# Reshaping a nanobody against a Bacteroides fragilis HEPN domain protein

The target is a HEPN domain-containing protein from Bacteroides fragilis: MDKLKDKSDLNISAAEFMLEKNMYCSVCHPAYYSCLQLMKYYIKNKLDIDYEKQATDTSSTYHGDSHRYIITIIRQKLKESINKEVARVFDSQIKDLKNWRITSDYSHEDVNRDQCIDAIRIAKEIRKTITNNIKKQ

The starting binder is a 115-residue nanobody: EVQLVESGGGLVQTGDSLRLSCAASGSTDNIDFMAWFRQAPGKQRELVARVNDDGRIYYADFAKVRFTISRDTAKQTVYLQMSSLRPEDTAVYYCAVAYRDKMYWGQGTQVTVSS

In silico complex, binder last:
Amino acid sequence: MDKLKDKSDLNISAAEFMLEKNMYCSVCHPAYYSCLQLMKYYIKNKLDIDYEKQATDTSSTYHGDSHRYIITIIRQKLKESINKEVARVFDSQIKDLKNWRITSDYSHEDVNRDQCIDAIRIAKEIRKTITNNIKKQ
Amino acid sequence: EVQLVESGGGLVQTGDSLRLSCAASGSTDNIDFMAWFRQAPGKQRELVARVNDDGRIYYADFAKVRFTISRDTAKQTVYLQMSSLRPEDTAVYYCAVAYRDKMYWGQGTQVTVSS
Repeated sequence: MDKLKDKSDLNISAAEFMLEKNMYCSVCHPAYYSCLQLMKYYIKNKLDIDYEKQATDTSSTYHGDSHRYIITIIRQKLKESINKEVARVFDSQIKDLKNWRITSDYSHEDVNRDQCIDAIRIAKEIRKTITNNIKKQ
Repeated sequence: EVQLVESGGGLVQTGDSLRLSCAASGSTDNIDFMAWFRQAPGKQRELVARVNDDGRIYYADFAKVRFTISRDTAKQTVYLQMSSLRPEDTAVYYCAVAYRDKMYWGQGTQVTVSS
């Protein structure tokens, strides 16, 4: 049973819960991983690249950089299937969210409430872009 | 791996300016962002400014007016222009690079601002 979609859904809910509890240093991490896990799930279930193949491609072609692999596949599919502007917006949004996740993991005091609200908004927009636009061929 | 070399620190007087630089070498393909942090004696390390690979910049509130971060992508070098320095800016300034979901740190450069 493929639990990755469930983990993705749990993570966006966890991000919202942490914001509600004013635990700002704990918001960006689940917000980012909710997107990454959803993308990885869609690569398998819409683009027919199973998790073993994703791991092999990451190891051989991306030198272990699994986040970059996942993001690149989705960006390219959006560009090919929709247009370059949708792909560009997605790329900007996921990079921004990733950078806030890294910053929050290493500097708890530098993430405030407004940044967390924005991180959740961006994560939800990314998730909607994936669900609306990444389709089975 | 990423290696970082900071320079440009020193002893200055209140009101002076300094320019810090940091060159990244090693595995520098696809750096997510470059940043400056600082740590004053007895305090926790804090973000000063961050510049993303797409050029977007974020400043801490204390830095927004007086400090400017910039990046030379060809040289993989990040700069921090500090102006109107105050004694409370006295700290070790660390260059940082986010690469493959990890943060890499320089050894730091001391900035001391006297009255």

The site is largely helical, centred on target residues Asp91 to Tyr106, with His63 to Arg68 also contributing. Numbering runs sequentially along each chain, without an antibody scheme.

No experiment supports these structures or outcomes; all are predictions. Each variant alters the binder and is compared with the incumbent, the best design so far.

## Asp32 to Val, Tyr58 to Trp

Asp32 in CDR1 forms a salt bridge with target Lys98, and Tyr58 in CDR2 rests against target Trp100. Bearing both substitutions, the binder is predicted to bind much less strongly. No reliable pose emerges. Valine cannot pair with lysine's charge, though either change could be responsible.

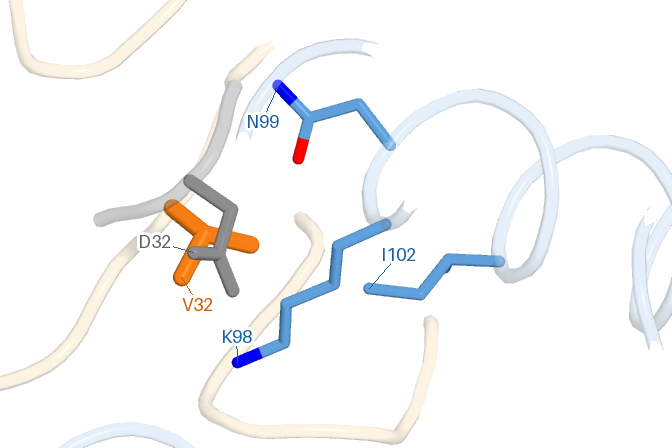
Asp32 to Val beside Lys98, Asn99 and Ile102, with the old side chain gray, the new one orange and target residues blue. Each close-up shows one of several predicted models, with close polar atoms joined by dashes; only those that persist from model to model count as bonds in the text.

## Phe33 to Ile

Phe33 in CDR1 lies against target Asn99 and Ile102. With isoleucine, predicted binding weakens sharply. The model finds no convincing placement, suggesting that a branched hydrophobe cannot replace the flat ring.

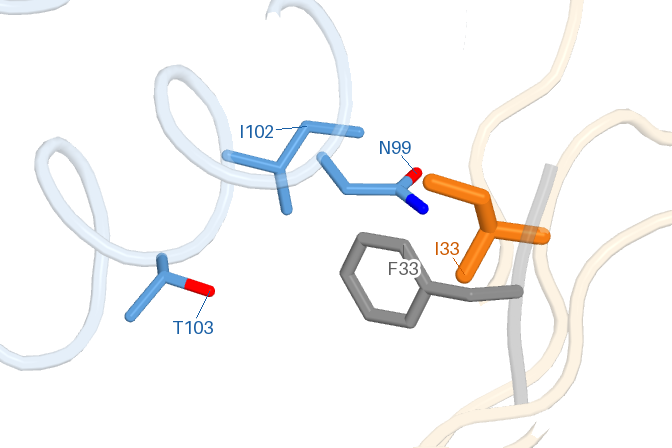
Phe33 to Ile beside target Asn99, Ile102 and Thr103.

## Asp53 to Ser

Asp53 in CDR2 makes a salt bridge with target Lys95. Computed binding after the change to serine remains comparable, and the incumbent stays. Ser53 has no lasting partner, while framework Trp105 gains contact with target Tyr106. This bridge seems dispensable.

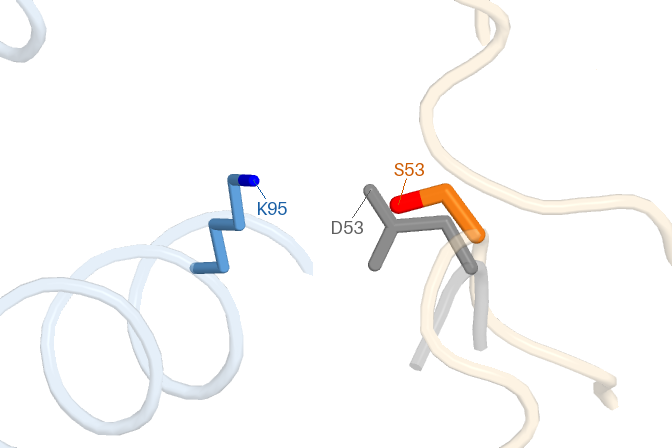
Asp53 to Ser beside target Lys95.

## Asp32 to Tyr

This substitution alters only the partner of target Lys98. With tyrosine, the modelled binder appears to bind far less tightly. Its pose is uncertain, and the missing negative charge is a likely cause.

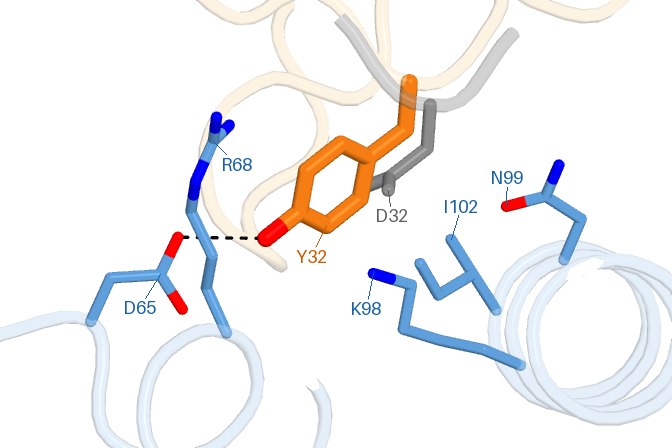
Asp32 to Tyr near target Asp65, Arg68 and Lys98.

## Phe33 to Val, Asp54 to Glu

Phe33 covers target Asn99 and Ile102, while Asp54 in CDR2 grazes target Ser92. Bearing valine and glutamate, the binder is expected to bind much less strongly. No dependable complex results. Losing the ring may be enough, as it was with isoleucine.

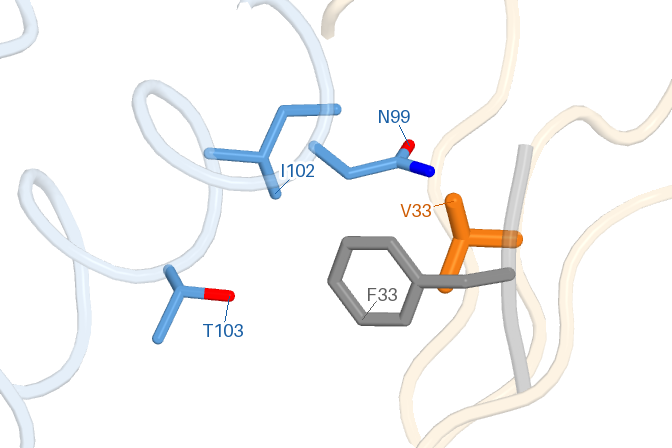
Phe33 to Val beside target Asn99, Ile102 and Thr103.

## Arg100 to Gln, Met103 to Leu

In CDR3, Arg100 hydrogen-bonds to the backbone of target His63 and leans on His63 and Asp65. Met103 touches target Tyr106. With both substitutions, predicted binding improves, making this the incumbent.

Gln100 keeps the backbone bond and the Asp65 contact without a positive charge. Leu103 reaches target Ile102 as well as Tyr106. Fuller hydrophobic packing could explain the gain, but neither change is tested alone.

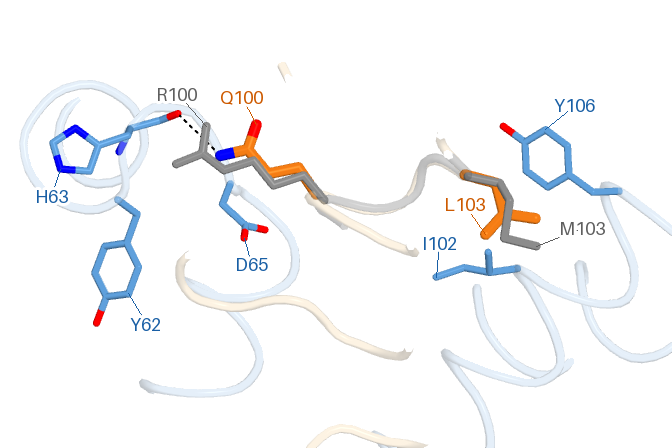
Arg100 to Gln and Met103 to Leu near target His63, Asp65, Ile102 and Tyr106.

## Asp32 to Tyr, Gln100 to Lys

Asp32 pairs with target Lys98, and Gln100 contacts target His63 and Asp65. Modelled binding after these substitutions deteriorates greatly.

Tyr32 lies against Lys98 and hydrogen-bonds to it and to Asp65. Lys100 retains only the His63 backbone bond. As with Tyr32 alone, a neutral side chain seems a poor exchange for the salt bridge.

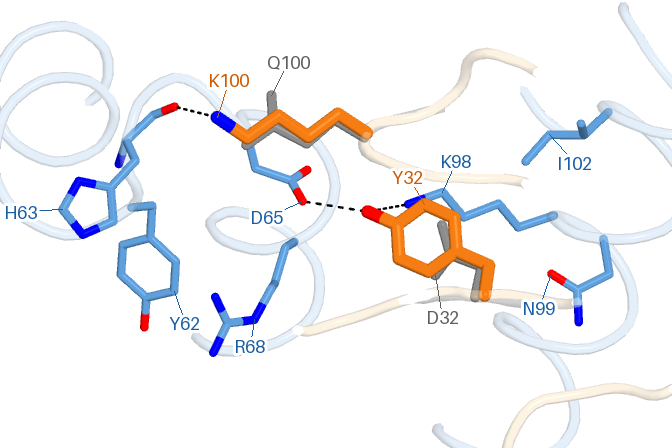
Asp32 to Tyr and Gln100 to Lys near target His63, Asp65 and Lys98.

## Asp101 to Trp, Leu103 to Met

Asp101 in CDR3 forms salt bridges with target Lys98 and Arg101 and hydrogen-bonds to His67, although it sits near the like-charged Asp65. Leu103 contacts target Ile102 and Tyr106. With tryptophan and methionine, the binder appears far less tightly bound in the prediction. The pose is unresolved. Since the starting design accommodates Met103, suspicion falls on Trp101.

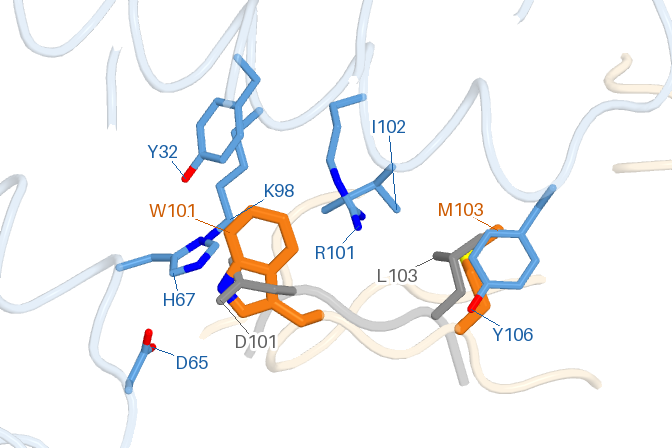
Asp101 to Trp and Leu103 to Met near target His67, Lys98, Arg101 and Tyr106.

## Asp32 to Tyr, Phe33 to Trp

These CDR1 neighbours engage target Lys98, Asn99 and Ile102. Bearing two larger side chains here, the binder is predicted to bind much less strongly. It has no credible placement. Tyr32 is already costly alone, so this says little about tryptophan.

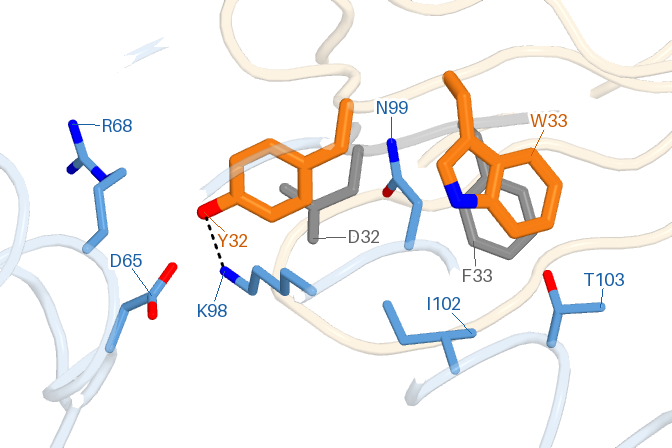
Phe33 to Trp and Asp32 to Tyr near target Lys98, Asn99 and Ile102.

## Arg50 to Thr, Tyr58 to His

Arg50 in CDR2 lies along target Asn99 and Trp100 and hydrogen-bonds to Thr103. Tyr58 touches target Trp100 and bonds to Gln115. With threonine and histidine, computed binding improves, and the pair joins the incumbent.

Thr50 hydrogen-bonds to Asn99. His58 keeps the Trp100 contact and bonds to target Asp96, as binder Asn52 now does. Binder Asp32 gains packing against Lys98 and Phe33 against Thr103, though binder Ala98 loses Ile102. The smaller pair may let the nanobody settle more snugly on the helix.

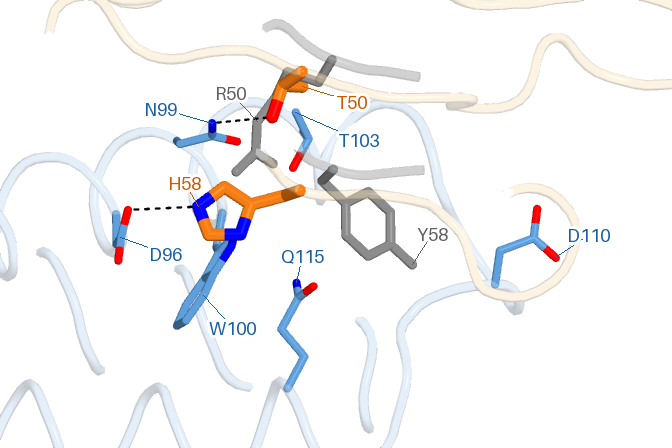
Arg50 to Thr and Tyr58 to His near target Asp96, Asn99, Trp100 and Thr103.

## Thr50 to Arg, Gln100 to Glu

Thr50 bonds to target Asn99, and Gln100 to the target His63 backbone. Predicted binding after these substitutions deteriorates steeply.

Arg50 recovers its former contacts, while the recent gains at binder Asp32, Phe33 and Asn52 disappear. Glu100 loses the backbone bond and places a negative charge against target Asp65. Both changes plausibly contribute.

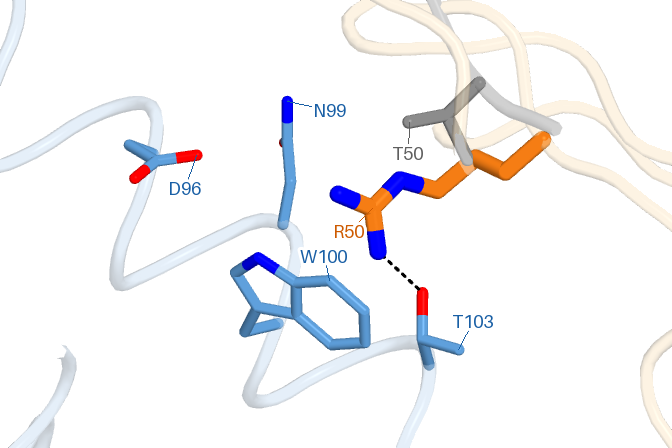
Thr50 to Arg beside target Asp96, Asn99, Trp100 and Thr103.

## Asp101 to Met

Asp101 ties together target His67, Lys98 and Arg101. With methionine, the binder is expected to bind far less tightly. The pose shifts, Met101 finds no stable partner, and binder Thr50 and Leu47 lose target Asn99 and Thr103, respectively. The carboxylate apparently helps position the whole nanobody.

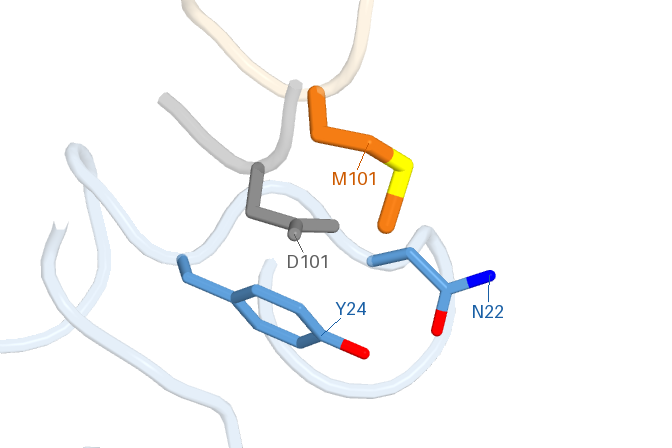
Asp101 to Met with target Asn22 and Tyr24, the old binder laid onto the new pose.

## Phe33 to Glu, Gln100 to Lys

Phe33 now spans target Asn99, Ile102 and Thr103, while Gln100 meets target His63 and Asp65. Bearing both substitutions, the binder is computed to bind much less strongly. Its placement is unreliable. A carboxylate probably suits the Ile102 surface poorly, though Lys100 may share the blame.

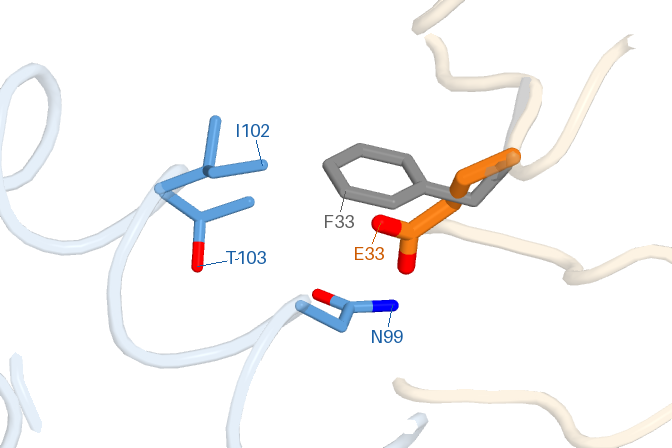
Phe33 to Glu beside target Asn99, Ile102 and Thr103, the variant laid onto the earlier pose.

## Phe33 to Tyr, Leu103 to His

Both original residues press on target Ile102, and Leu103 also meets Tyr106. With tyrosine and histidine, modelled binding weakens greatly. No clear pose is found. Each change adds polarity around a hydrophobic side chain, so either might be costly.

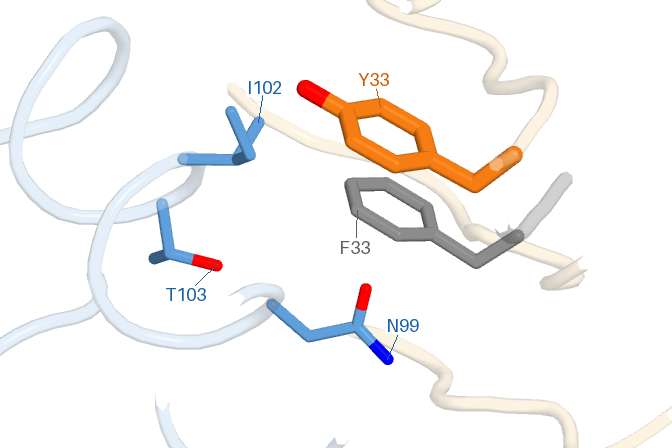
Phe33 to Tyr beside target Asn99, Ile102 and Thr103.

## Asp101 to Tyr

Tyrosine replaces the partner of target His67, Lys98 and Arg101. Predicted binding after this substitution deteriorates markedly, with no trustworthy pose. Like tryptophan and methionine, tyrosine is larger and uncharged, suggesting that this spot needs a compact acid.

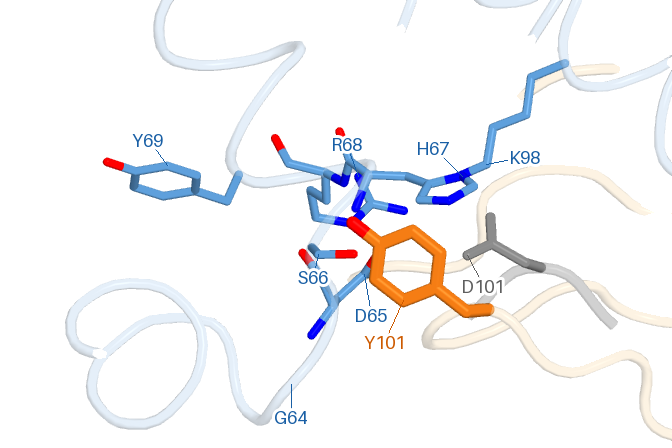
Asp101 to Tyr near target Asp65, His67 and Lys98, the variant laid onto the earlier pose.

## Asp54 to Leu

Asp54 only brushes target Ser92 and Lys95. With leucine, the modelled binder appears to bind more tightly and becomes the incumbent.

Leu54 nestles against target Asp91, Ser92 and Lys95, and binder Arg56 gains packing on Ser92. Binder Asn52 loses its hydrogen bonds to Asp96 and Asn99. Leucine likely covers the carbon atoms of these polar residues while removing a negative charge near Asp91.

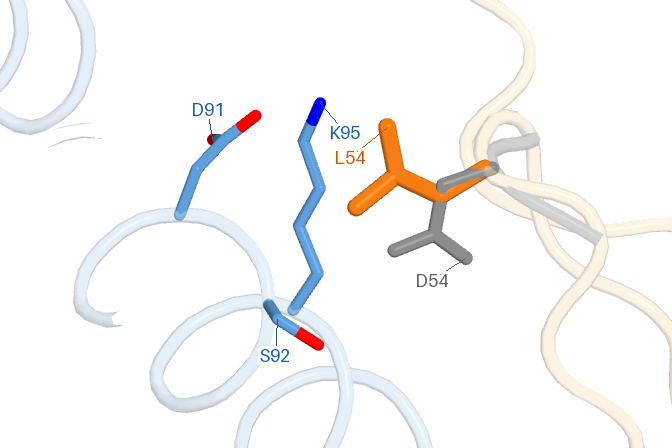
Asp54 to Leu beside target Asp91, Ser92 and Lys95.

## Asn30 to Ser, Thr50 to Ile

Asn30 in CDR1 touches and hydrogen-bonds to target Arg68, and Thr50 does the same with target Asn99. Bearing serine and isoleucine, the binder is predicted to bind much less strongly.

Ser30 scarcely reaches Arg68, Ile50 contacts Asn99 without bonding, and binder Asp32 loses its packing on Lys98. The missing hydrogen bonds may explain the drop, but their shares are unknown.

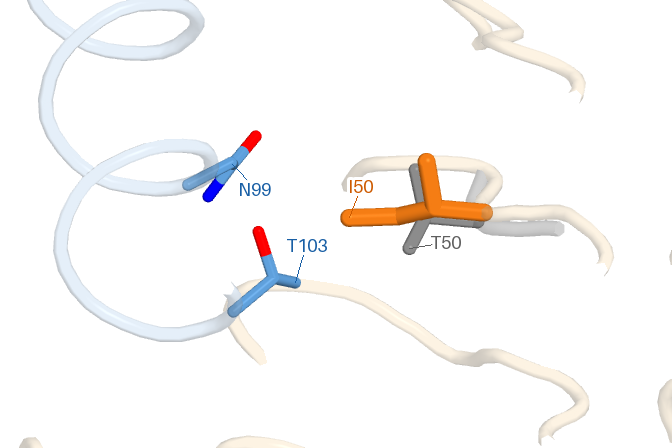
Thr50 to Ile beside target Asn99 and Thr103.

## Phe33 to Ile, Lys102 to Gln

Phe33 covers target Asn99, Ile102 and Thr103, whereas Lys102 in CDR3 only skims target Tyr106. With both substitutions, computed binding weakens sharply. The pose is again uncertain, matching the earlier result for Ile33 alone.

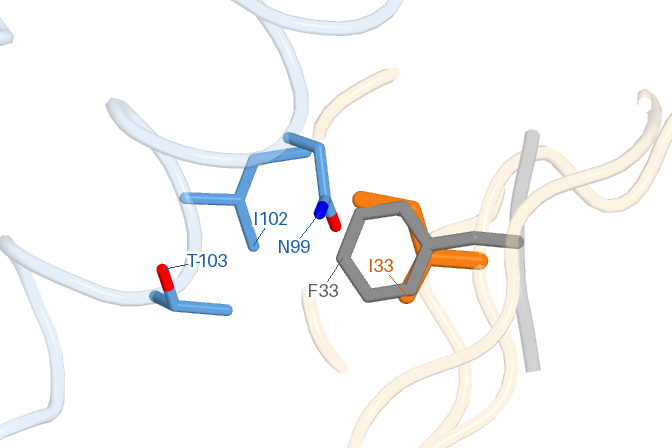
Phe33 to Ile beside target Asn99, Ile102 and Thr103.

## The final design

The best design carries Arg50 to Thr, Asp54 to Leu, Tyr58 to His, Arg100 to Gln and Met103 to Leu. It is predicted to bind far better than the starting nanobody, with a confidently modelled interface.

Its sequence is: EVQLVESGGGLVQTGDSLRLSCAASGSTDNIDFMAWFRQAPGKQRELVATVNDLGRIHYADFAKVRFTISRDTAKQTVYLQMSSLRPEDTAVYYCAVAYQDKLYWGQGTQVTVSS

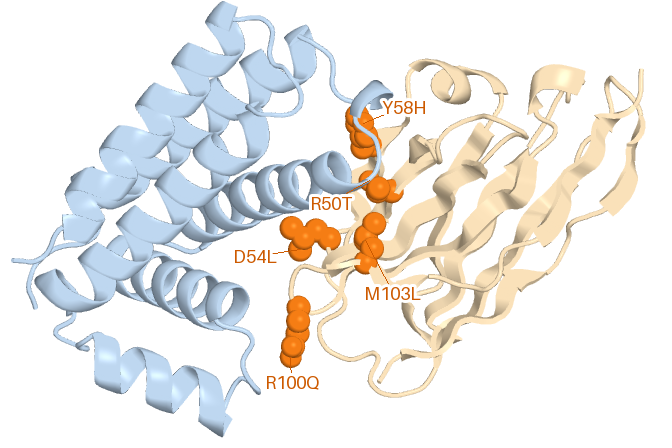
The final complex, with the target pale blue, the binder pale orange and the substituted side chains as orange spheres.

## What this target wants

The predictions favor short acids at binder positions 32 and 101, both pairing with target Lys98 and the latter also with Arg101. They favor phenylalanine at 33, over target Asn99, Ile102 and Thr103. Every variant altering one of these three positions fares much worse, though often with a second substitution present.

Around that core, they favor leucine at 54 against the helix at Asp91 to Lys95, while Asp53 looks optional. Paired substitutions give less certain support to Thr50 with His58, facing Asn99 and Asp96, and to Gln100 with Leu103, facing the His63 backbone and the Ile102 and Tyr106 patch.

The models argue against trading the core acids for neutral side chains, even hydrogen-bonding ones, or the ring at 33 for a branched hydrophobe. More tentatively, they disfavor an acid at 100 beside target Asp65 and the loss of hydrogen bonds at positions 30 and 50.